Engineer: The target is YoeB, a bacterial toxin: MRDVRFRPTGWEDYLYWQTTNKQLAKKINRLISEIQRDPFTGIGKPEPLKGDLSGYWSRRIDDEHRLVYRADDKQVVIIKARYHY

The starting nanobody is: QVQLQESGGGLVQPGGSLRLSCAASGFTYDDFFDSWVRQAPGEGREWVSDINNDGSKIYYADSVKGRFTIARDNVKNTLYLLMDSLKSDDTAVYYCAREIFGPPSKELRIYWGQGTQVTVSS

Predicted complex (target, then binder):
């Protein structure tokens, strides 16, 4: 099970959802839990980002919002959880 | 124009040391994270260490903890990776990367160097 780290921006976004939309907050928690187990397949249509963002991944929170992260065998780093990348 | 350029790689025996440098130029935004990322042939990328702009937040992967030290010199705009007690498993191309998320947009921007080869061989 991979460790989870947040960038400051990702933590701010995470807290934003915890206080403003509990259903999206629950979805984000599930997405993170699934990434910890399998970063590259699963719910939320995981997609590798391209170009200069290569090495980073995205999963859908809803039509407007994406969870952007990177992962290796040891950790998941949550970069942001609001808006597109 | 922004640029990151690594140097300091080379061939070293097990147990040896190297210092990698990453010179940054052209950047104007000062809230960022810099990383050292390595990739061996046929393997995925491994983020071995990162550090924020003022050095107050530092991370090391377990594979390098206690052996590698990340540092930065903000006067010279240079990121360093001091590598001690090198092992054959440390053989890889080492890249520096700068991760910026902030104004003028909220979009993630990643800038990559060209890489420097480190080879640990007896």

How does it sit?

Analyst: Structures and changes in binding are all computed here, not measured. Numbering runs sequentially along each chain, with no antibody scheme. Binder D50 and E99 pair with target arginines, while binder F33, W47, Y59, F101, K106, L108 and I110 supply packing. Framework R45 and W112 hydrogen-bond to the target's backbone.

Engineer: What does I110F do in the binder's CDR3?

Analyst: I110 rests against target L53 and Y56. With phenylalanine, predicted affinity is lower. The ring keeps Y56 but loses L53, and may fit less well than a branched side chain.

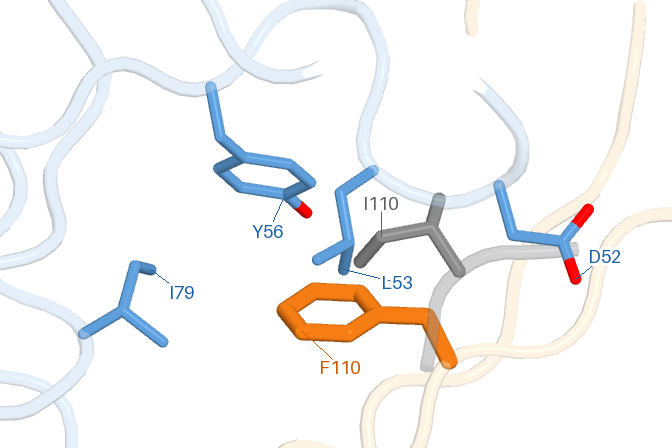
I110F near target L53 and Y56, with the old side chain gray, the new one orange and target residues blue. Throughout, dashed lines are the polar contacts of just the one model drawn; the description keeps to bonds found in a majority of the models.

Engineer: And F33D together with I110F?

Analyst: F33, in CDR1, lies against target R7 and P8, and I110 against L53 and Y56. The pair is expected to hurt. D33 forms a salt bridge with R7 but loses P8, while F110 touches L53, Y56 and I79. Lost proline packing or the ring's bulk could be responsible.

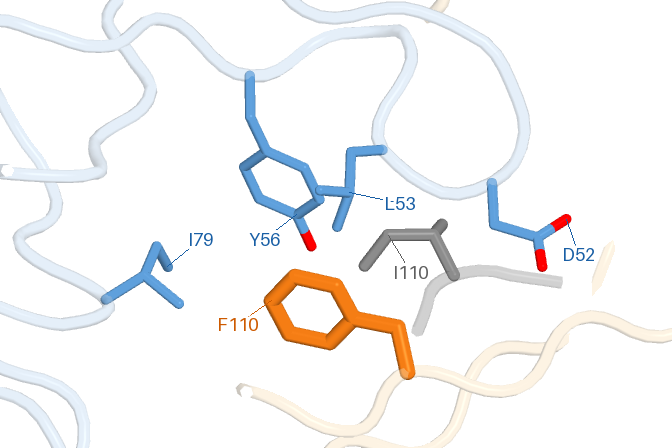
I110F beside target D52, L53, Y56 and I79.

Engineer: What about K106R in CDR3?

Analyst: K106 touches target Y83 and hydrogen-bonds to K80 through its backbone. Predicted affinity is about the same, so lysine stays. Arginine keeps those contacts and bridges to target D13, but nearby target R82 may offset that attraction.

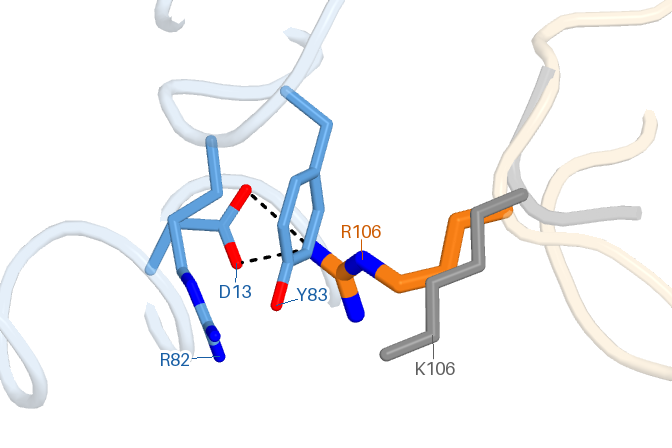
K106R with target D13, R82 and Y83.

Engineer: Suppose F33Y comes with D50P.

Analyst: F33 covers target R7 and P8, and D50, in CDR2, makes salt bridges with R5, R7 and R70. This variant is far less likely to bind, by the model, and has no reliable placement. Proline removes the charge and may distort the strand, though the changes aren't separated.

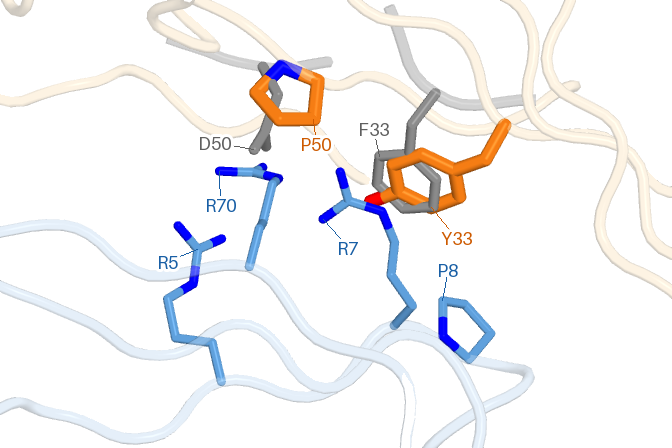
D50P and F33Y near target R5, R7, P8 and R70.

Engineer: And D50S alone?

Analyst: Replacing that same arginine-bound aspartate is predicted to impair binding severely. No dependable arrangement emerges, which suggests that a hydroxyl cannot stand in for the negative charge.

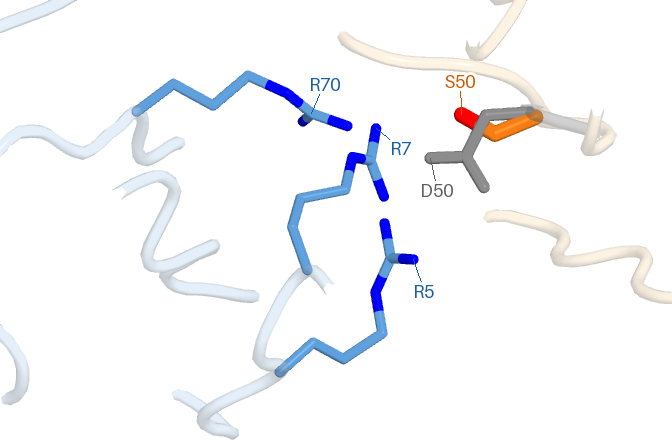
D50S laid onto the earlier design's pose, with target R5, R7 and R70.

Engineer: How does E99W fare in CDR3?

Analyst: E99 has a salt bridge to target R7 and a hydrogen bond to Y56. Predicted affinity is far lower. The complex is uncertain, and either lost charge or added bulk could explain the drop.

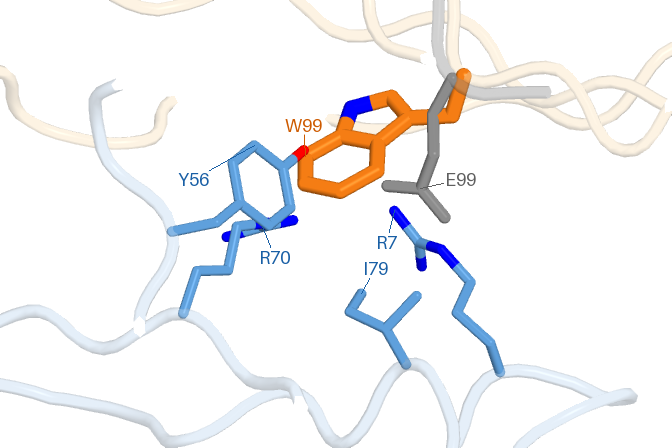
E99W laid onto the earlier design's pose, with target R7, Y56, R70 and I79.

Engineer: E99Y, then?

Analyst: Exchanging the partner of target R7 and Y56 for tyrosine is expected to hurt badly. The binder's position is unresolved. Tyrosine can hydrogen-bond, but presumably cannot replace the ion pair.

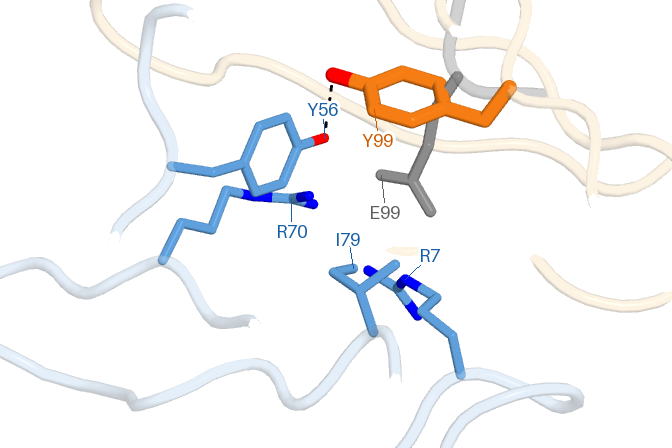
E99Y among target R7, Y56, R70 and I79.

Engineer: What about E99Q?

Analyst: Glutamine is shaped like the glutamate that holds target R7 and Y56. The variant is expected to be a much weaker binder, with no trustworthy pose. Since size hardly differs, charge is probably what matters.

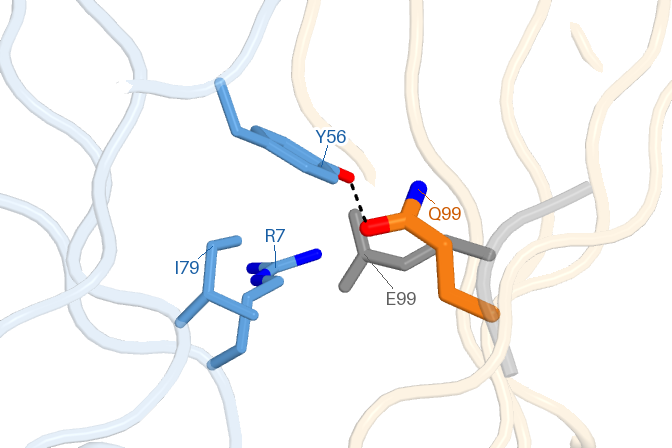
E99Q beside target R7, Y56 and I79.

Engineer: What happens with Y59R in CDR2?

Analyst: Y59 leans on target R5 and Q75, hydrogen-bonding to the latter. Predicted affinity falls sharply. The new contacts are uncertain, but arginine would plausibly be repelled by R5.

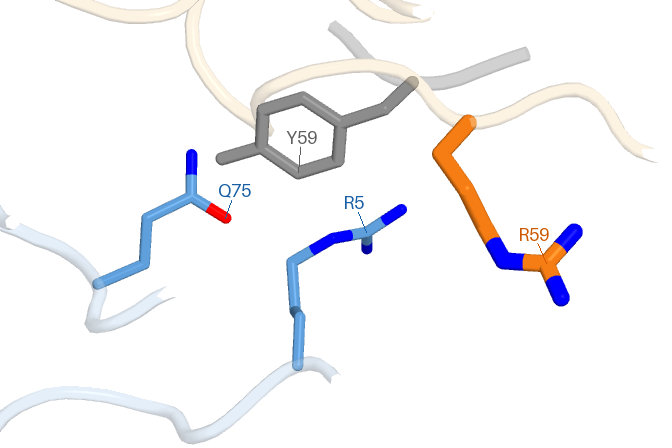
Y59R with target R5 and Q75.

Engineer: And Y59W with I110H?

Analyst: Y59 meets target R5 and Q75, and I110 meets L53 and Y56. By the model, this design is far less likely to bind, and it cannot be placed reliably. Tryptophan lacks the hydroxyl and histidine brings polarity to a hydrophobic patch, so either may contribute.

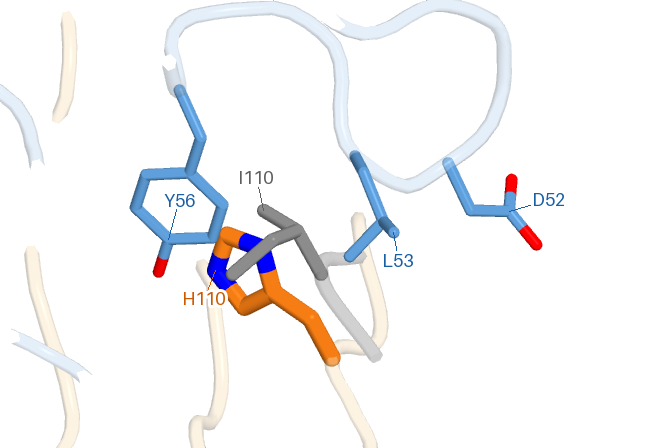
I110H near target D52, L53 and Y56.

Engineer: What does S105R do in CDR3?

Analyst: S105 has no lasting contact with the target. Predicted affinity is higher with arginine, and this design replaces the start as the incumbent. R105 forms a salt bridge with target E64 and lies against Y83, apparently reaching partners that serine is too short for.

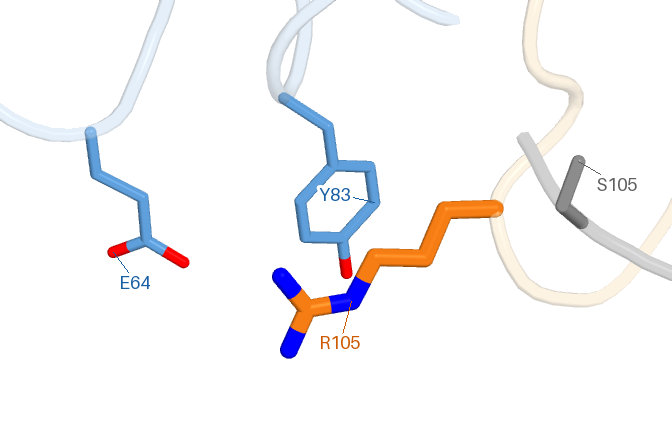
S105R with target E64 and Y83, the old binder laid onto the new pose.

Engineer: And F101I on top of that?

Analyst: In the incumbent, CDR3's F101 touches target T9 and I79. The change is predicted to improve binding and is carried forward. Isoleucine keeps both contacts, while binder K106 gains a salt bridge to target D13 and packing with Y83, though it nears the positive R82. The smaller side chain may let the loop settle differently.

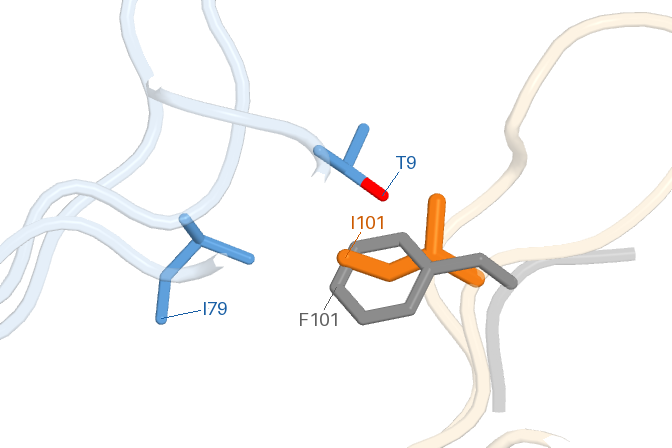
F101I against target T9 and I79.

Engineer: What about the same swap in CDR1, F33I?

Analyst: F33 still covers target R7 and P8. This step is expected to hurt greatly. I33 touches both, but binder E99 loses its hydrogen bond to target Y56, and I101 leaves T9 and I79 for P8. New salt bridges elsewhere apparently don't compensate. The ring may help keep the interface aligned.

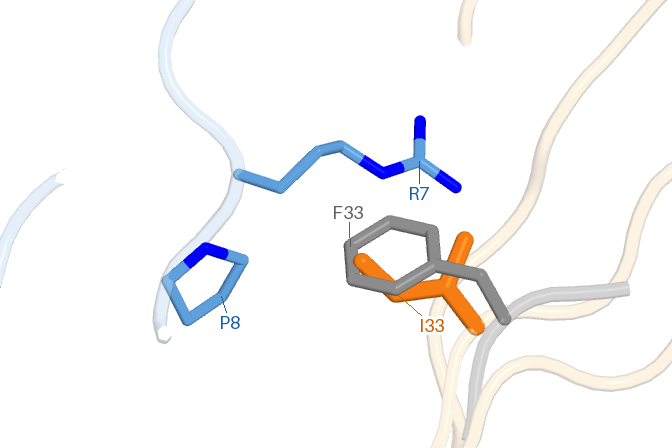
F33I beside target R7 and P8.

Engineer: How about S35N with E99G?

Analyst: S35, in CDR1, only grazes target R7, whereas E99 engages R7 and Y56. Predicted affinity is lower. Neither new residue holds a contact, and binder F33 slips off target P8. Losing the acid is the likely cost, as with the earlier E99 changes, though this step doesn't isolate it.

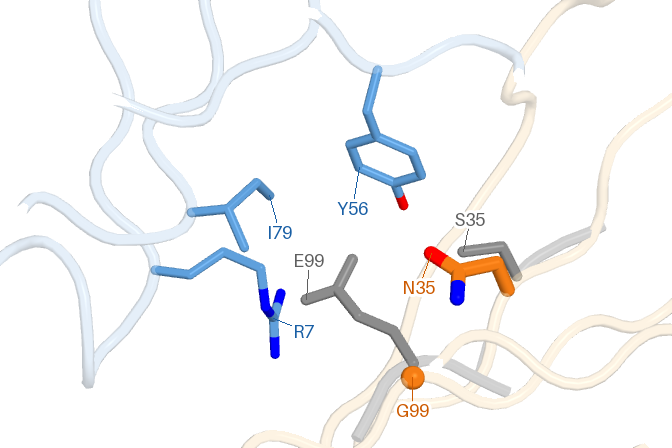
E99G and S35N near target R7, Y56 and I79.

Engineer: And F33W with I110V?

Analyst: F33 sits on target R7 and P8, and I110 on L53 and Y56. Predicted affinity is essentially unchanged, so the incumbent stays. Both replacements keep those partners, suggesting that each is tolerated, although opposing effects could cancel.

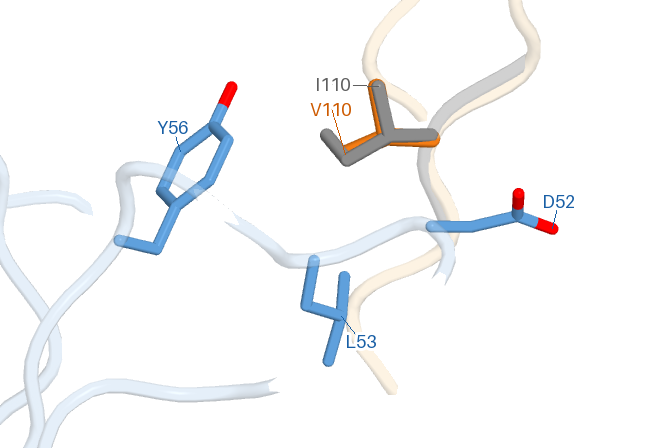
I110V with target D52, L53 and Y56.

Engineer: What if G102L accompanies I110V?

Analyst: G102, in CDR3, makes no persistent contact, while I110 has target L53 and Y56. This is expected to be a stronger binder and becomes the incumbent. V110 keeps its partners, and L102 has no stable contact either. Binder K57 gains target P8, and E99 gains packing with Y56 and I79, while I101 leaves I79. Leucine might restrict the loop, but the contacts don't establish a cause, and neither change earns sole credit.

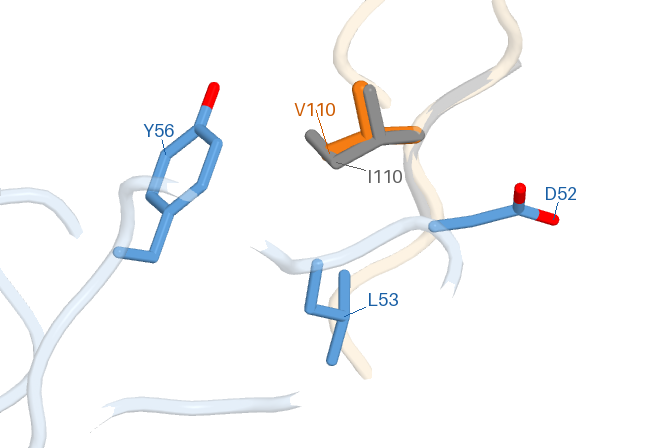
I110V beside target D52, L53 and Y56.

Engineer: What follows from D50G with R105N?

Analyst: D50 pairs with target R5, R7 and R70, and binder R105 contacts E64 and Y83. Predicted affinity is much lower. G50 loses hold of the target, and N105 merely brushes K80, Y83 and H84. The missing salt bridges at both sites probably account for it.

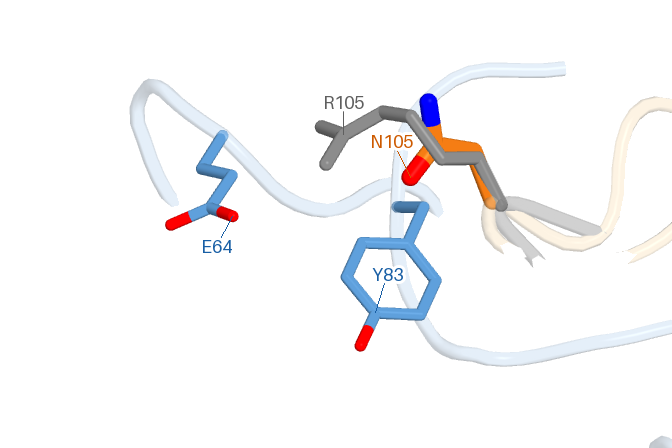
R105N near target E64 and Y83.

Engineer: And D50S with K106A?

Analyst: D50 holds the same arginines. K106 now bridges to target E12 and D13, touches T9 and Y83, and hydrogen-bonds to K80. The pair is predicted to impair binding heavily. S50 has no consistent contact, and A106 retains only the backbone bond to K80. Given the earlier result for D50S alone, alanine's share is unclear.

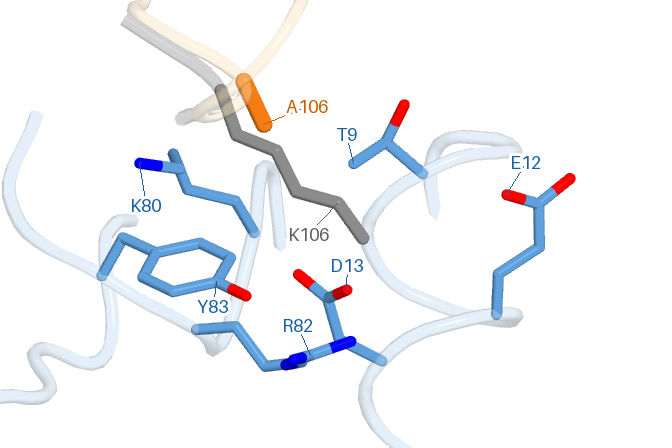
K106A among target T9, E12, D13, K80, R82 and Y83.

Engineer: Which design ranks highest overall?

Analyst: The one carrying F101I, G102L, S105R and I110V, with a confidently modelled interface and predicted affinity far above the start: QVQLQESGGGLVQPGGSLRLSCAASGFTYDDFFDSWVRQAPGEGREWVSDINNDGSKIYYADSVKGRFTIARDNVKNTLYLLMDSLKSDDTAVYYCAREIILPPRKELRVYWGQGTQVTVSS

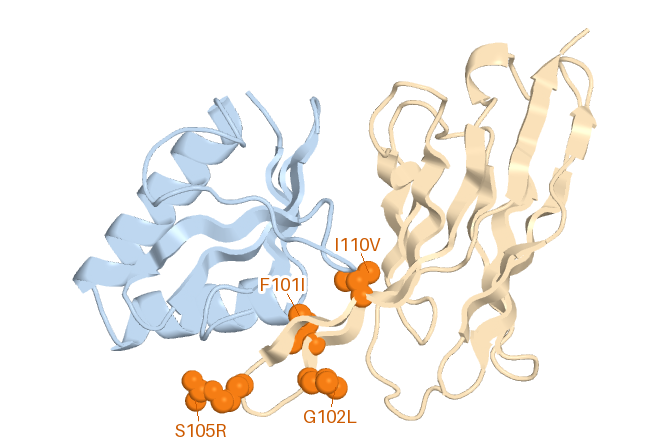
The final complex, with the target pale blue, the binder pale orange and side chains that differ from the start as orange spheres.

Engineer: So what does this target want from a binder?

Analyst: The predictions favor complementary charge: acidic binder D50 and E99 facing the target's R5, R7 and R70 cluster, with long, positive side chains at 105 and 106 reaching target E64, E12 and D13. For packing, they favor an aromatic ring at binder position 33, tyrosine at 59, isoleucine over phenylalanine at 101, and isoleucine or valine at 110 against target L53 and Y56, with valine doing best alongside L102. Binder R45, W47, L108 and W112 also make contacts but are untested. The predictions argue against neutralizing 50 or 99, putting arginine at 59, removing the ring at 33 or adding one at 110.